Binding an acidic edge of a DUF4926 protein with a nanobody

This site, on a bacterial DUF4926 domain-containing protein, posed a mixed chemical problem. A leucine-rich strand offered nonpolar side chains and a polar backbone, while the adjoining loop was crowded with carboxylates, which are costly to take out of water.

Target sequence: MLQVGTLIRVIYPEYAVGIYGELQAEEKSGRWIVKLLKNPLEDEDDNEPLLLSLEESDFEVASTAEE

Starting nanobody: EVQLVESGGGLVQPGGSLRLSCAASGFTISKKTVIHWVRRAPGKGEELVARIDLIVGKTYYADSVKGRFTISADISKNTAYLQMNSLRVEDTAVYYCARSRILNVHGGNLDLINHWGQGTLVTVSS

Predicted starting complex, target first:
């Protein structure tokens, strides 16, 4: 069941595939705002997490993963 | 210190054109962000006008401006643009450049905008 706090693993977009994230908010369209636990795009400008707007087909629910 | 500085606003007659510029500093517009143009007309709330995500090459336009407005960016100048053609009186507003750190966005979500520019006034009047 998808809800705020659900742990997920990204399937799309390609630059974020395999990265774990946490559902932050459901958009009106049914998409989810996902906070990535690791930033694939930048490591030097700031340390803020990367946020994505993903469809359910863009991620899979992760069990409790400590990776 | 992230900064967004808009310019290019002014007074124009209906049917005219303006190009707004948004000079960014403190970040690179092609990284970890989506650039928005948002407008606020007198007595109205904020309306997302256009948005560009350069990482995945996606743009969005409000229905009220489709076919008339074009968002673009010049990465070498770290500047985003809004070309406004066929302007109408209802386009009168303060236009803001804004940054969101949410990527892969299908629609606008103004609640997650991290930084706003100061705004530039566009007045469309005969």
């Amino acid at each position: 069941m998808l809800q705020v706090g659900t742990l997920i693993r990204v399937i799309y977009p390609e630059y974020a595939v395999g990265i774990y994230g946490e559902l932050q908010a459901e958009e009106k369209s049914g998409r989810w705002i996902v906070k990535l636990l690791k930033n694939p795009l930048e490591d030097e400008d700031d340390n803020e997490p990367l946020l994505l707007s993903l469809e359910e087909s863009d991620f899979e629910v992760a069990s409790t993963a400590e990776e | 210190e992230v900064q967004l500085v808009e310019s290019g606003g002014g007074l124009v007659q209906p049917g005219g054109s303006l190009r707004l510029s948004c000079a960014a500093s403190g970040f690179t517009i092609s990284k970890k962000t989506v650039i928005h143009w948002v407008r606020r007309a007198p007595g109205k709330g904020e309306e997302l006008v256009a948005r560009i995500d350069l990482i995945v090459g996606k743009t969005y336009y409000a229905d009220s401006v489709k076919g008339r407005f074009t968002i673009s960016a010049d990465i070498s100048k770290n500047t985003a643009y809004l070309q406004m053609n066929s302007l109408r009186v209802e386009d009168t507003a303060v236009y803001y450049c804004a940054r969101s750190r949410i990527l892969n966005v299908h629609g606008g979500n103004l609640d997650l905008i991290n930084h706003w520019g100061q705004g530039t006034l566009v007045t469309v009047s005969s």

All structures and outcomes here were computed, by predicting each complex and assessing its interface, and none was measured. Numbering runs sequentially along each chain, not by an antibody scheme. Every edit was to the binder, and each candidate was built from and compared with the best design so far, called the reference.

1. The edits p.Ser30Asn, p.Ile102Thr and p.Leu112Tyr came together. Ser30, in CDR1, had no steady partner; in CDR3, Ile102 lay against target Ile33, Leu51, Leu52 and Ser53, and Leu112 against Ile33. Once the edits were introduced, the predicted interaction strengthened, and this candidate became the reference. Thr102 lost target Ile33, but Tyr112 covered target Glu27, Ile33 and Ser53 and hydrogen-bonded to Glu27. Its ring and hydroxyl plausibly helped, although no edit was isolated.

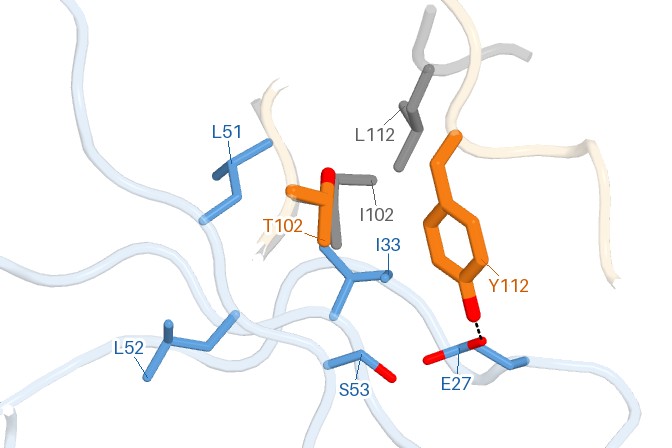
The edits p.Ile102Thr and p.Leu112Tyr, with old side chains gray, new ones orange, and target Glu27, Ile33 and Leu51 to Ser53 blue. Dashes in these pictures mark polar contacts in a single prediction; only those that persist from model to model count as bonds in the text.

2. Next came p.Ile55Phe, p.Leu103Phe and p.Tyr112Thr. Ile55, in CDR2, touched target Tyr15 and Leu41, and Tyr112 bonded to target Glu27. Leu103 touched target Tyr15, Leu50 and Leu52 and made backbone hydrogen bonds with Leu51 and Ser53. The variant greatly reduced predicted binding and was dropped. No reliable pose emerged; crowding by the phenylalanines and loss of the tyrosine were both possible causes.

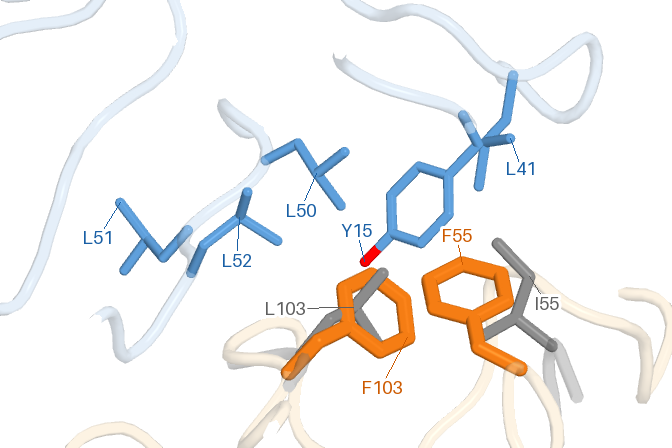
The edits p.Leu103Phe and p.Ile55Phe, with target Tyr15, Leu41 and Leu50 to Leu52.

3. The lone edit p.Leu103Pro replaced the leucine whose backbone paired with target Leu51 and Ser53. Carrying it, the binder was severely impaired in predicted binding, and the reference stood. The complex could not be modelled with confidence. Proline lacks an amide hydrogen and restricts the backbone, so it probably disrupted the strand pairing.

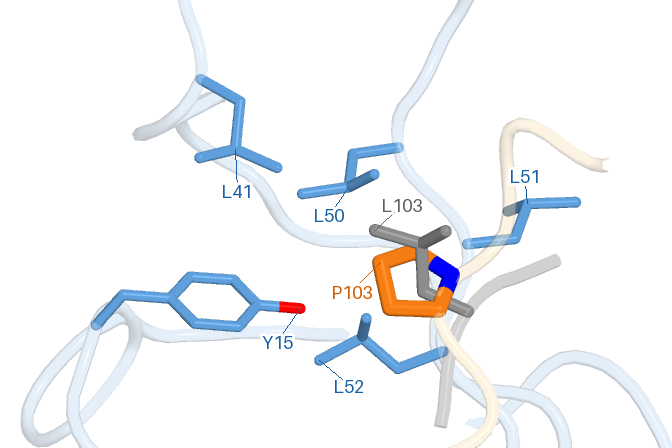
The edit p.Leu103Pro, with target Tyr15, Leu41 and Leu50 to Leu52.

4. With p.Leu103Ile, an isomer replaced the leucine lying among target Tyr15, Leu50 and Leu52. Once it was introduced, the computed interaction weakened sharply, and the edit was discarded. There was no dependable structure to inspect. Since the two residues are similarly hydrophobic, shape was the likelier problem.

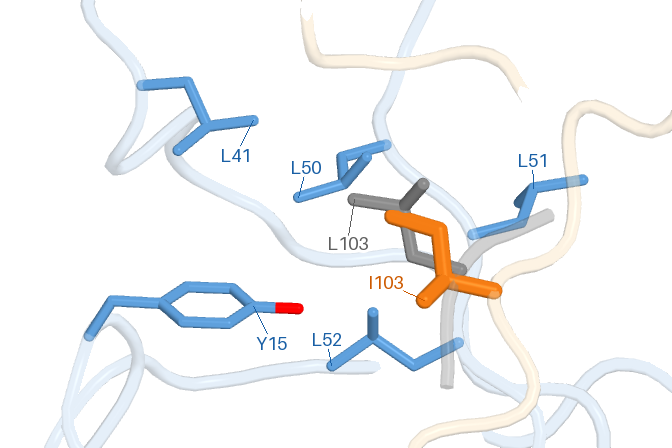
The edit p.Leu103Ile beside target Tyr15, Leu41 and Leu50 to Leu52.

5. This candidate combined p.Ile55Leu, p.Arg101Ser and p.Tyr112Ile. Ile55 touched target Tyr15 and Leu41, Arg101 formed salt bridges with target Asp46 and Glu48, and Tyr112 bonded to target Glu27. The effect on predicted binding was a large reduction, so the reference remained. Placement was uncertain, but serine lacks arginine's charge and isoleucine lacks tyrosine's hydroxyl, and either loss could have mattered.

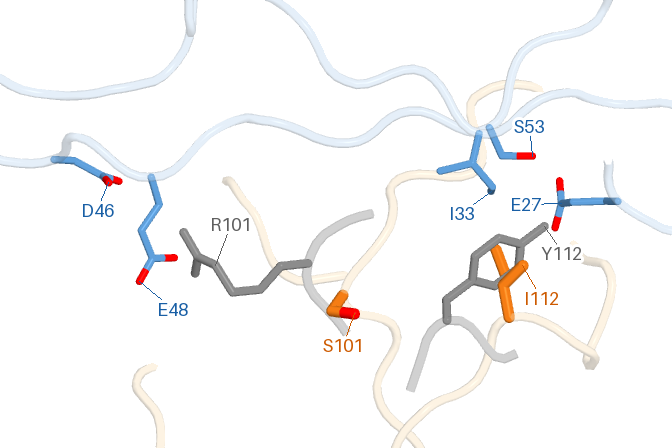
The edits p.Tyr112Ile and p.Arg101Ser, with target Glu27, Ile33, Asp46 and Glu48.

6. Here p.Ile55Leu and p.Leu103Phe joined p.Asn104Asp. Ile55 and Leu103 shared target Tyr15, while Asn104 touched target Pro13 and hydrogen-bonded to the Ser53 backbone and, through its own backbone, to target Arg31. Carrying these edits, the binder was heavily impaired in modelled binding and was set aside. No convincing pose was found. Aspartate brought negative charge toward an acidic target, one suspect alongside the bulky phenylalanine.

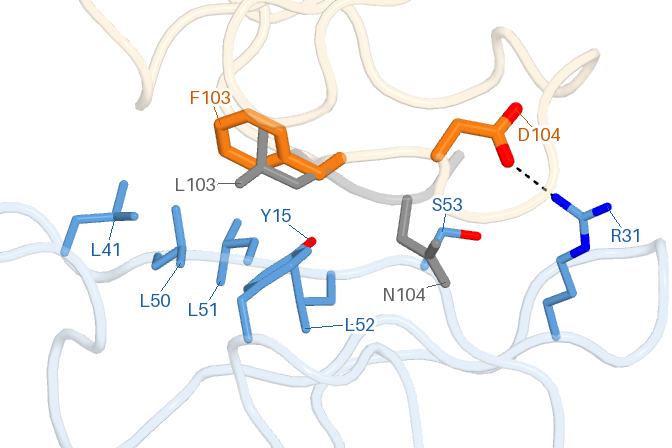
The edits p.Leu103Phe and p.Asn104Asp, with target Tyr15, Arg31 and Leu50 to Ser53.

7. The edits p.Thr102Ser, p.Leu103Asp and p.His106Asn all fell in CDR3. Thr102 and Leu103 ran along target Leu51 to Ser53, and His106 rested on target Arg31. Once they were introduced, the predicted interaction weakened greatly, and none was kept. The binding geometry was unresolved. A carboxylate among the target's leucines may have been costly, though the other edits could have contributed.

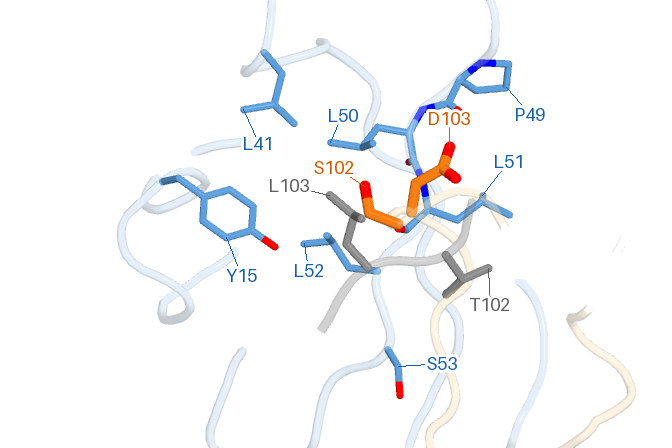
The edits p.Leu103Asp and p.Thr102Ser laid onto the reference pose, with target Tyr15 and Pro49 to Ser53.

8. By itself, p.Thr102Tyr replaced the threonine against target Leu51, Leu52 and Ser53. The variant cut predicted binding severely, leaving the reference in place. It gave no trustworthy pose, but the ring was probably too large for a position that had accommodated threonine and isoleucine.

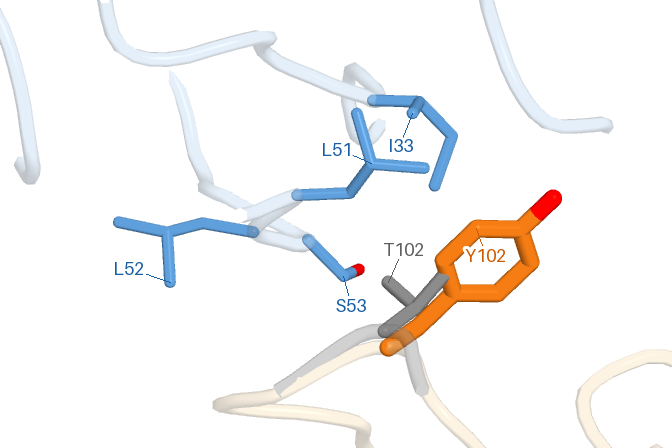
The edit p.Thr102Tyr, with target Ile33 and Leu51 to Ser53.

9. The edit p.Asn104Tyr replaced the amide that touched target Pro13 and bonded to the Ser53 backbone. Carrying it, the binder was impaired in predicted binding, and the edit was not retained. Tyr104 touched target Tyr12, Pro13 and Leu54 and kept the backbone bond to Arg31, but lost the bond to Ser53. Broader packing apparently did not repay that loss.

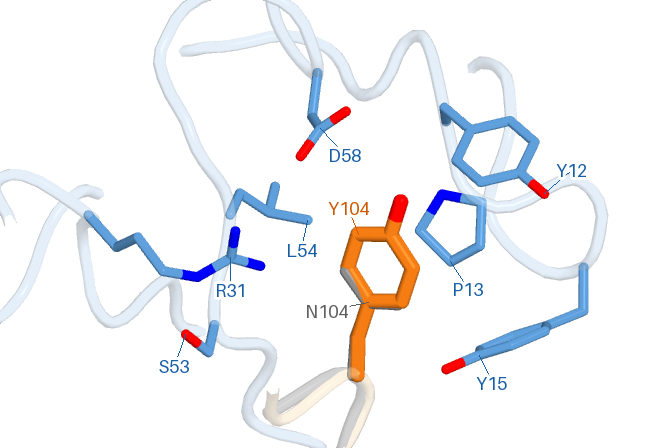
The edit p.Asn104Tyr, with target Tyr12, Pro13, Arg31, Ser53 and Leu54.

10. The edit p.Val105Ile enlarged a residue that only grazed target Ser53. Once it was introduced, the computed interaction strengthened, giving a new reference. Ile105 still only grazed that serine, so local contacts did not explain the gain. Elsewhere, binder Asn30 acquired hydrogen bonds to target Asp43 and Asp45, perhaps through a small shift in pose.

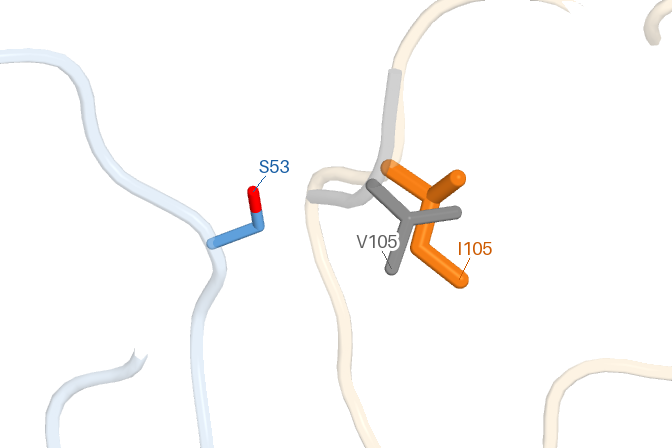
The edit p.Val105Ile beside target Ser53.

11. This candidate carried p.Ile55Leu, p.Arg101Lys and p.Leu103Val. Ile55 touched target Tyr15 and Leu41, Arg101 paired with target Asp46 and Glu48, and Leu103 touched target Tyr15, Leu50 and Leu52. The variant reduced predicted binding and was dropped. Leu55 kept the same partners, but Lys101 made no salt bridge, and binder Asn30 lost its hydrogen bonds. Val103 preserved the backbone pairing while packing only against target Leu50. Shorter reach at 101 and 103 may have contributed.

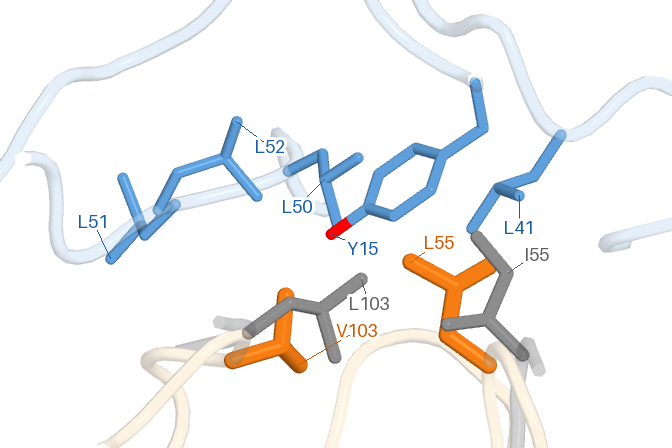
The edits p.Leu103Val and p.Ile55Leu, with target Tyr15, Leu41 and Leu50 to Leu52.

12. Next were p.Lys31Asn, p.Arg101Asp and p.Thr102Ser. Lys31 brushed target Leu41, Arg101 bridged target Asp46 and Glu48, and Thr102 lay along the target strand. Carrying these edits, the binder was greatly impaired in expected binding, and the reference held. It could not be placed reliably. Repulsion between Asp101 and the acidic loop was a reasonable but unisolated explanation.

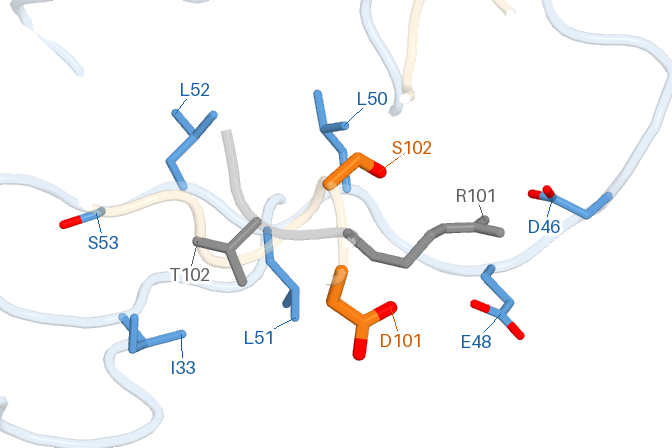
The edits p.Thr102Ser and p.Arg101Asp laid onto the reference pose, with target Asp46, Glu48 and Leu50 to Ser53.

13. The edits p.Arg101Tyr, p.Leu103Gly and p.Asn104Glu replaced residues that engaged, respectively, the target's acidic loop, its Leu50 to Ser53 stretch, and its Pro13, Arg31 and Ser53. Once they were introduced, the modelled interaction weakened drastically, and all were discarded. No credible pose resulted. Lost positive charge, a more flexible backbone and an added carboxylate could each have played a part.

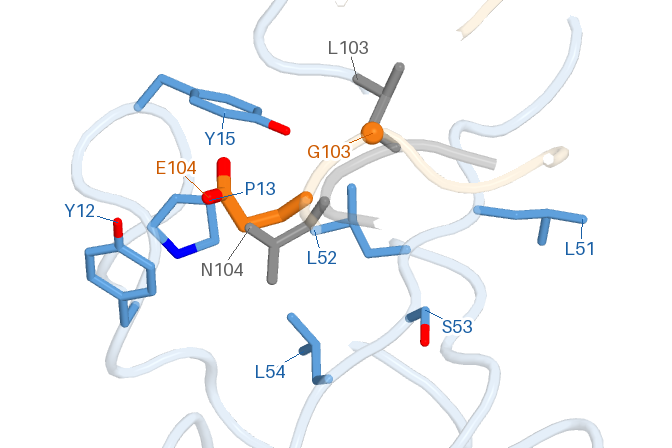
The edits p.Asn104Glu and p.Leu103Gly, with target Pro13, Tyr15 and Leu51 to Leu54.

14. This candidate combined p.Thr102Ile, p.His106Arg and p.Tyr112Leu. Thr102 touched target Leu51 to Ser53, His106 hydrogen-bonded to target Arg31, and Tyr112 to target Glu27 and Ser53. The variant improved predicted binding and became the reference. Ile102 reached target Ile33, and Arg106 formed a salt bridge with target Glu55, despite lying near the like charge of Arg31. These gains presumably outweighed the hydrogen bonds lost at binder positions 112 and 30.

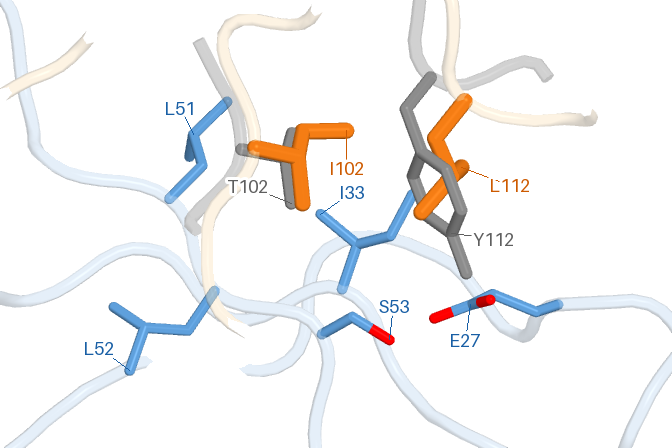
The edits p.Thr102Ile and p.Tyr112Leu, with target Glu27, Ile33 and Leu51 to Ser53.

15. Then came p.Lys31Leu and p.Asn104Trp. Lys31 rested on target Leu41, and Asn104 engaged target Pro13, Arg31 and Ser53. Carrying both edits, the binder was severely impaired in computed binding, and neither was kept. Its position was uncertain. As with tyrosine, a large ring at 104 may have displaced the amide's hydrogen bond, though the lost lysine could also have mattered.

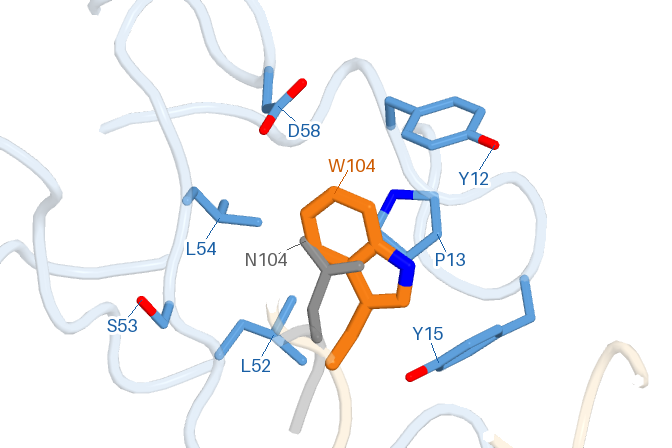
The edit p.Asn104Trp, with target Tyr12, Pro13, Tyr15 and Leu52 to Leu54.

16. The edits p.Val56Leu, p.Asn104His and p.Leu112Lys followed. Val56 skimmed target Tyr15, Asn104 bonded to the target's Ser53 backbone, and Leu112 lightly met target Glu27, Ile33 and Ser53. Once they were introduced, the predicted interaction weakened greatly, and the reference stood. His104 bonded to target Tyr15 instead of Ser53, binder Leu103 lost that tyrosine, and Lys112 touched target Glu27 and Ile33 without a salt bridge. Rearrangement around 104 was one possible cause.

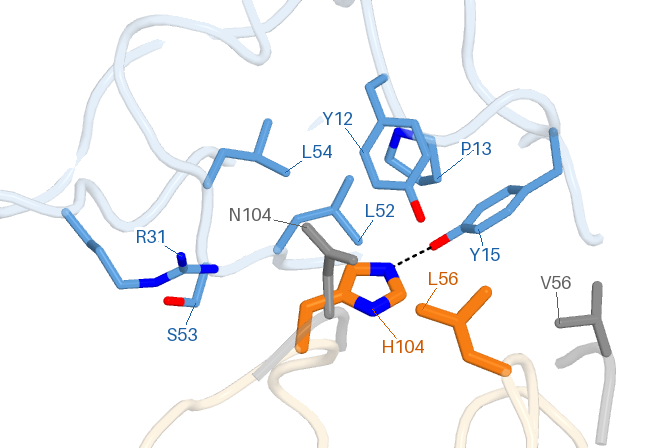
The edits p.Asn104His and p.Val56Leu, with target Tyr12, Pro13, Tyr15 and Ser53.

17. Here p.Leu103Asn accompanied p.Leu112Tyr. Leu103 touched target Tyr15 and Leu50 and paired with the strand, while Leu112 scarcely reached target Glu27, Ile33 and Ser53. Carrying both edits, the binder was improved in predicted binding and became the reference. Asn103 lost target Tyr15 but kept Leu50 and the backbone pairing, and Tyr112 hydrogen-bonded to target Glu27 and Ser53. Binder Asn30 and Arg101 also engaged target Asp46. Tyrosine plausibly helped while asparagine, shaped much like leucine, was tolerated, but their effects were not separated.

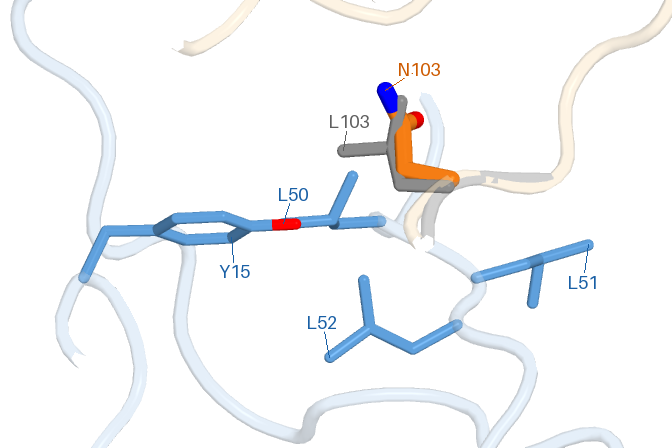
The edit p.Leu103Asn, with target Tyr15 and Leu50 to Leu52.

18. This candidate paired p.Lys31Arg with p.Arg101Gln. Lys31 touched target Glu44 and bonded to it through its own backbone, and Arg101 bridged target Asp46 and Glu48. The variant reduced predicted binding and was dropped. Arg31 of the binder gained a salt bridge with target Asp43, but Gln101 only brushed target Glu48 and Leu51. The new ion pair apparently could not replace those lost.

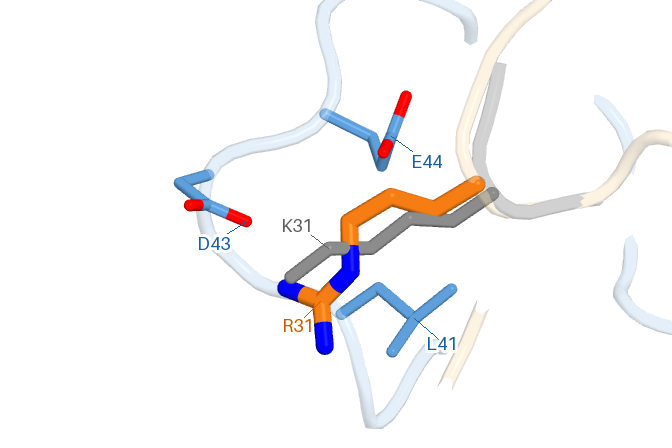
The edit p.Lys31Arg, with target Leu41, Asp43 and Glu44.

The best design overall was candidate 17, which had a confidently modelled interface and far better predicted binding than the start. Its net edits were p.Ser30Asn, p.Leu103Asn, p.Val105Ile, p.His106Arg and p.Leu112Tyr.

Final nanobody: EVQLVESGGGLVQPGGSLRLSCAASGFTINKKTVIHWVRRAPGKGEELVARIDLIVGKTYYADSVKGRFTISADISKNTAYLQMNSLRVEDTAVYYCARSRINNIRGGNLDYINHWGQGTLVTVSS

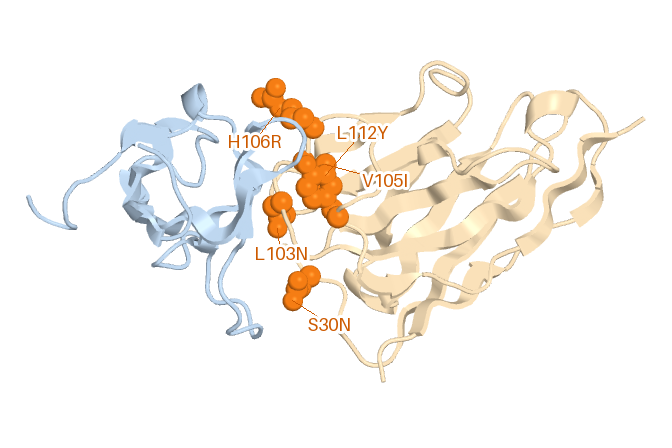
The whole final complex, with the target pale blue, the binder pale orange and side chains differing from the start as orange spheres.

The predictions favored a CDR3 that paired its backbone with target Leu51 and Ser53 through position 103. Leucine or asparagine suited that position; proline and isoleucine each did very poorly, and valine kept the pairing in a lower-ranked candidate. On either side, they favored isoleucine or threonine at 102, against the target strand, and asparagine at 104, bonded to its backbone. Tyrosine at either position was disfavored.

Around this core, the predictions favored Arg101 facing target Asp46 and Glu48, since every candidate replacing it fell behind, though always with other edits. Ile105 helped alone, for unclear reasons. Support for Tyr112 near target Glu27, Arg106 near target Glu55 and Ile55 against target Tyr15 and Leu41 came only from combinations, while binder Asn30, Lys31 and Lys32 lined the acidic loop. The changes to avoid were large rings at 102 to 104 and, on the evidence of combined edits, acidic side chains at 101, 103 or 104.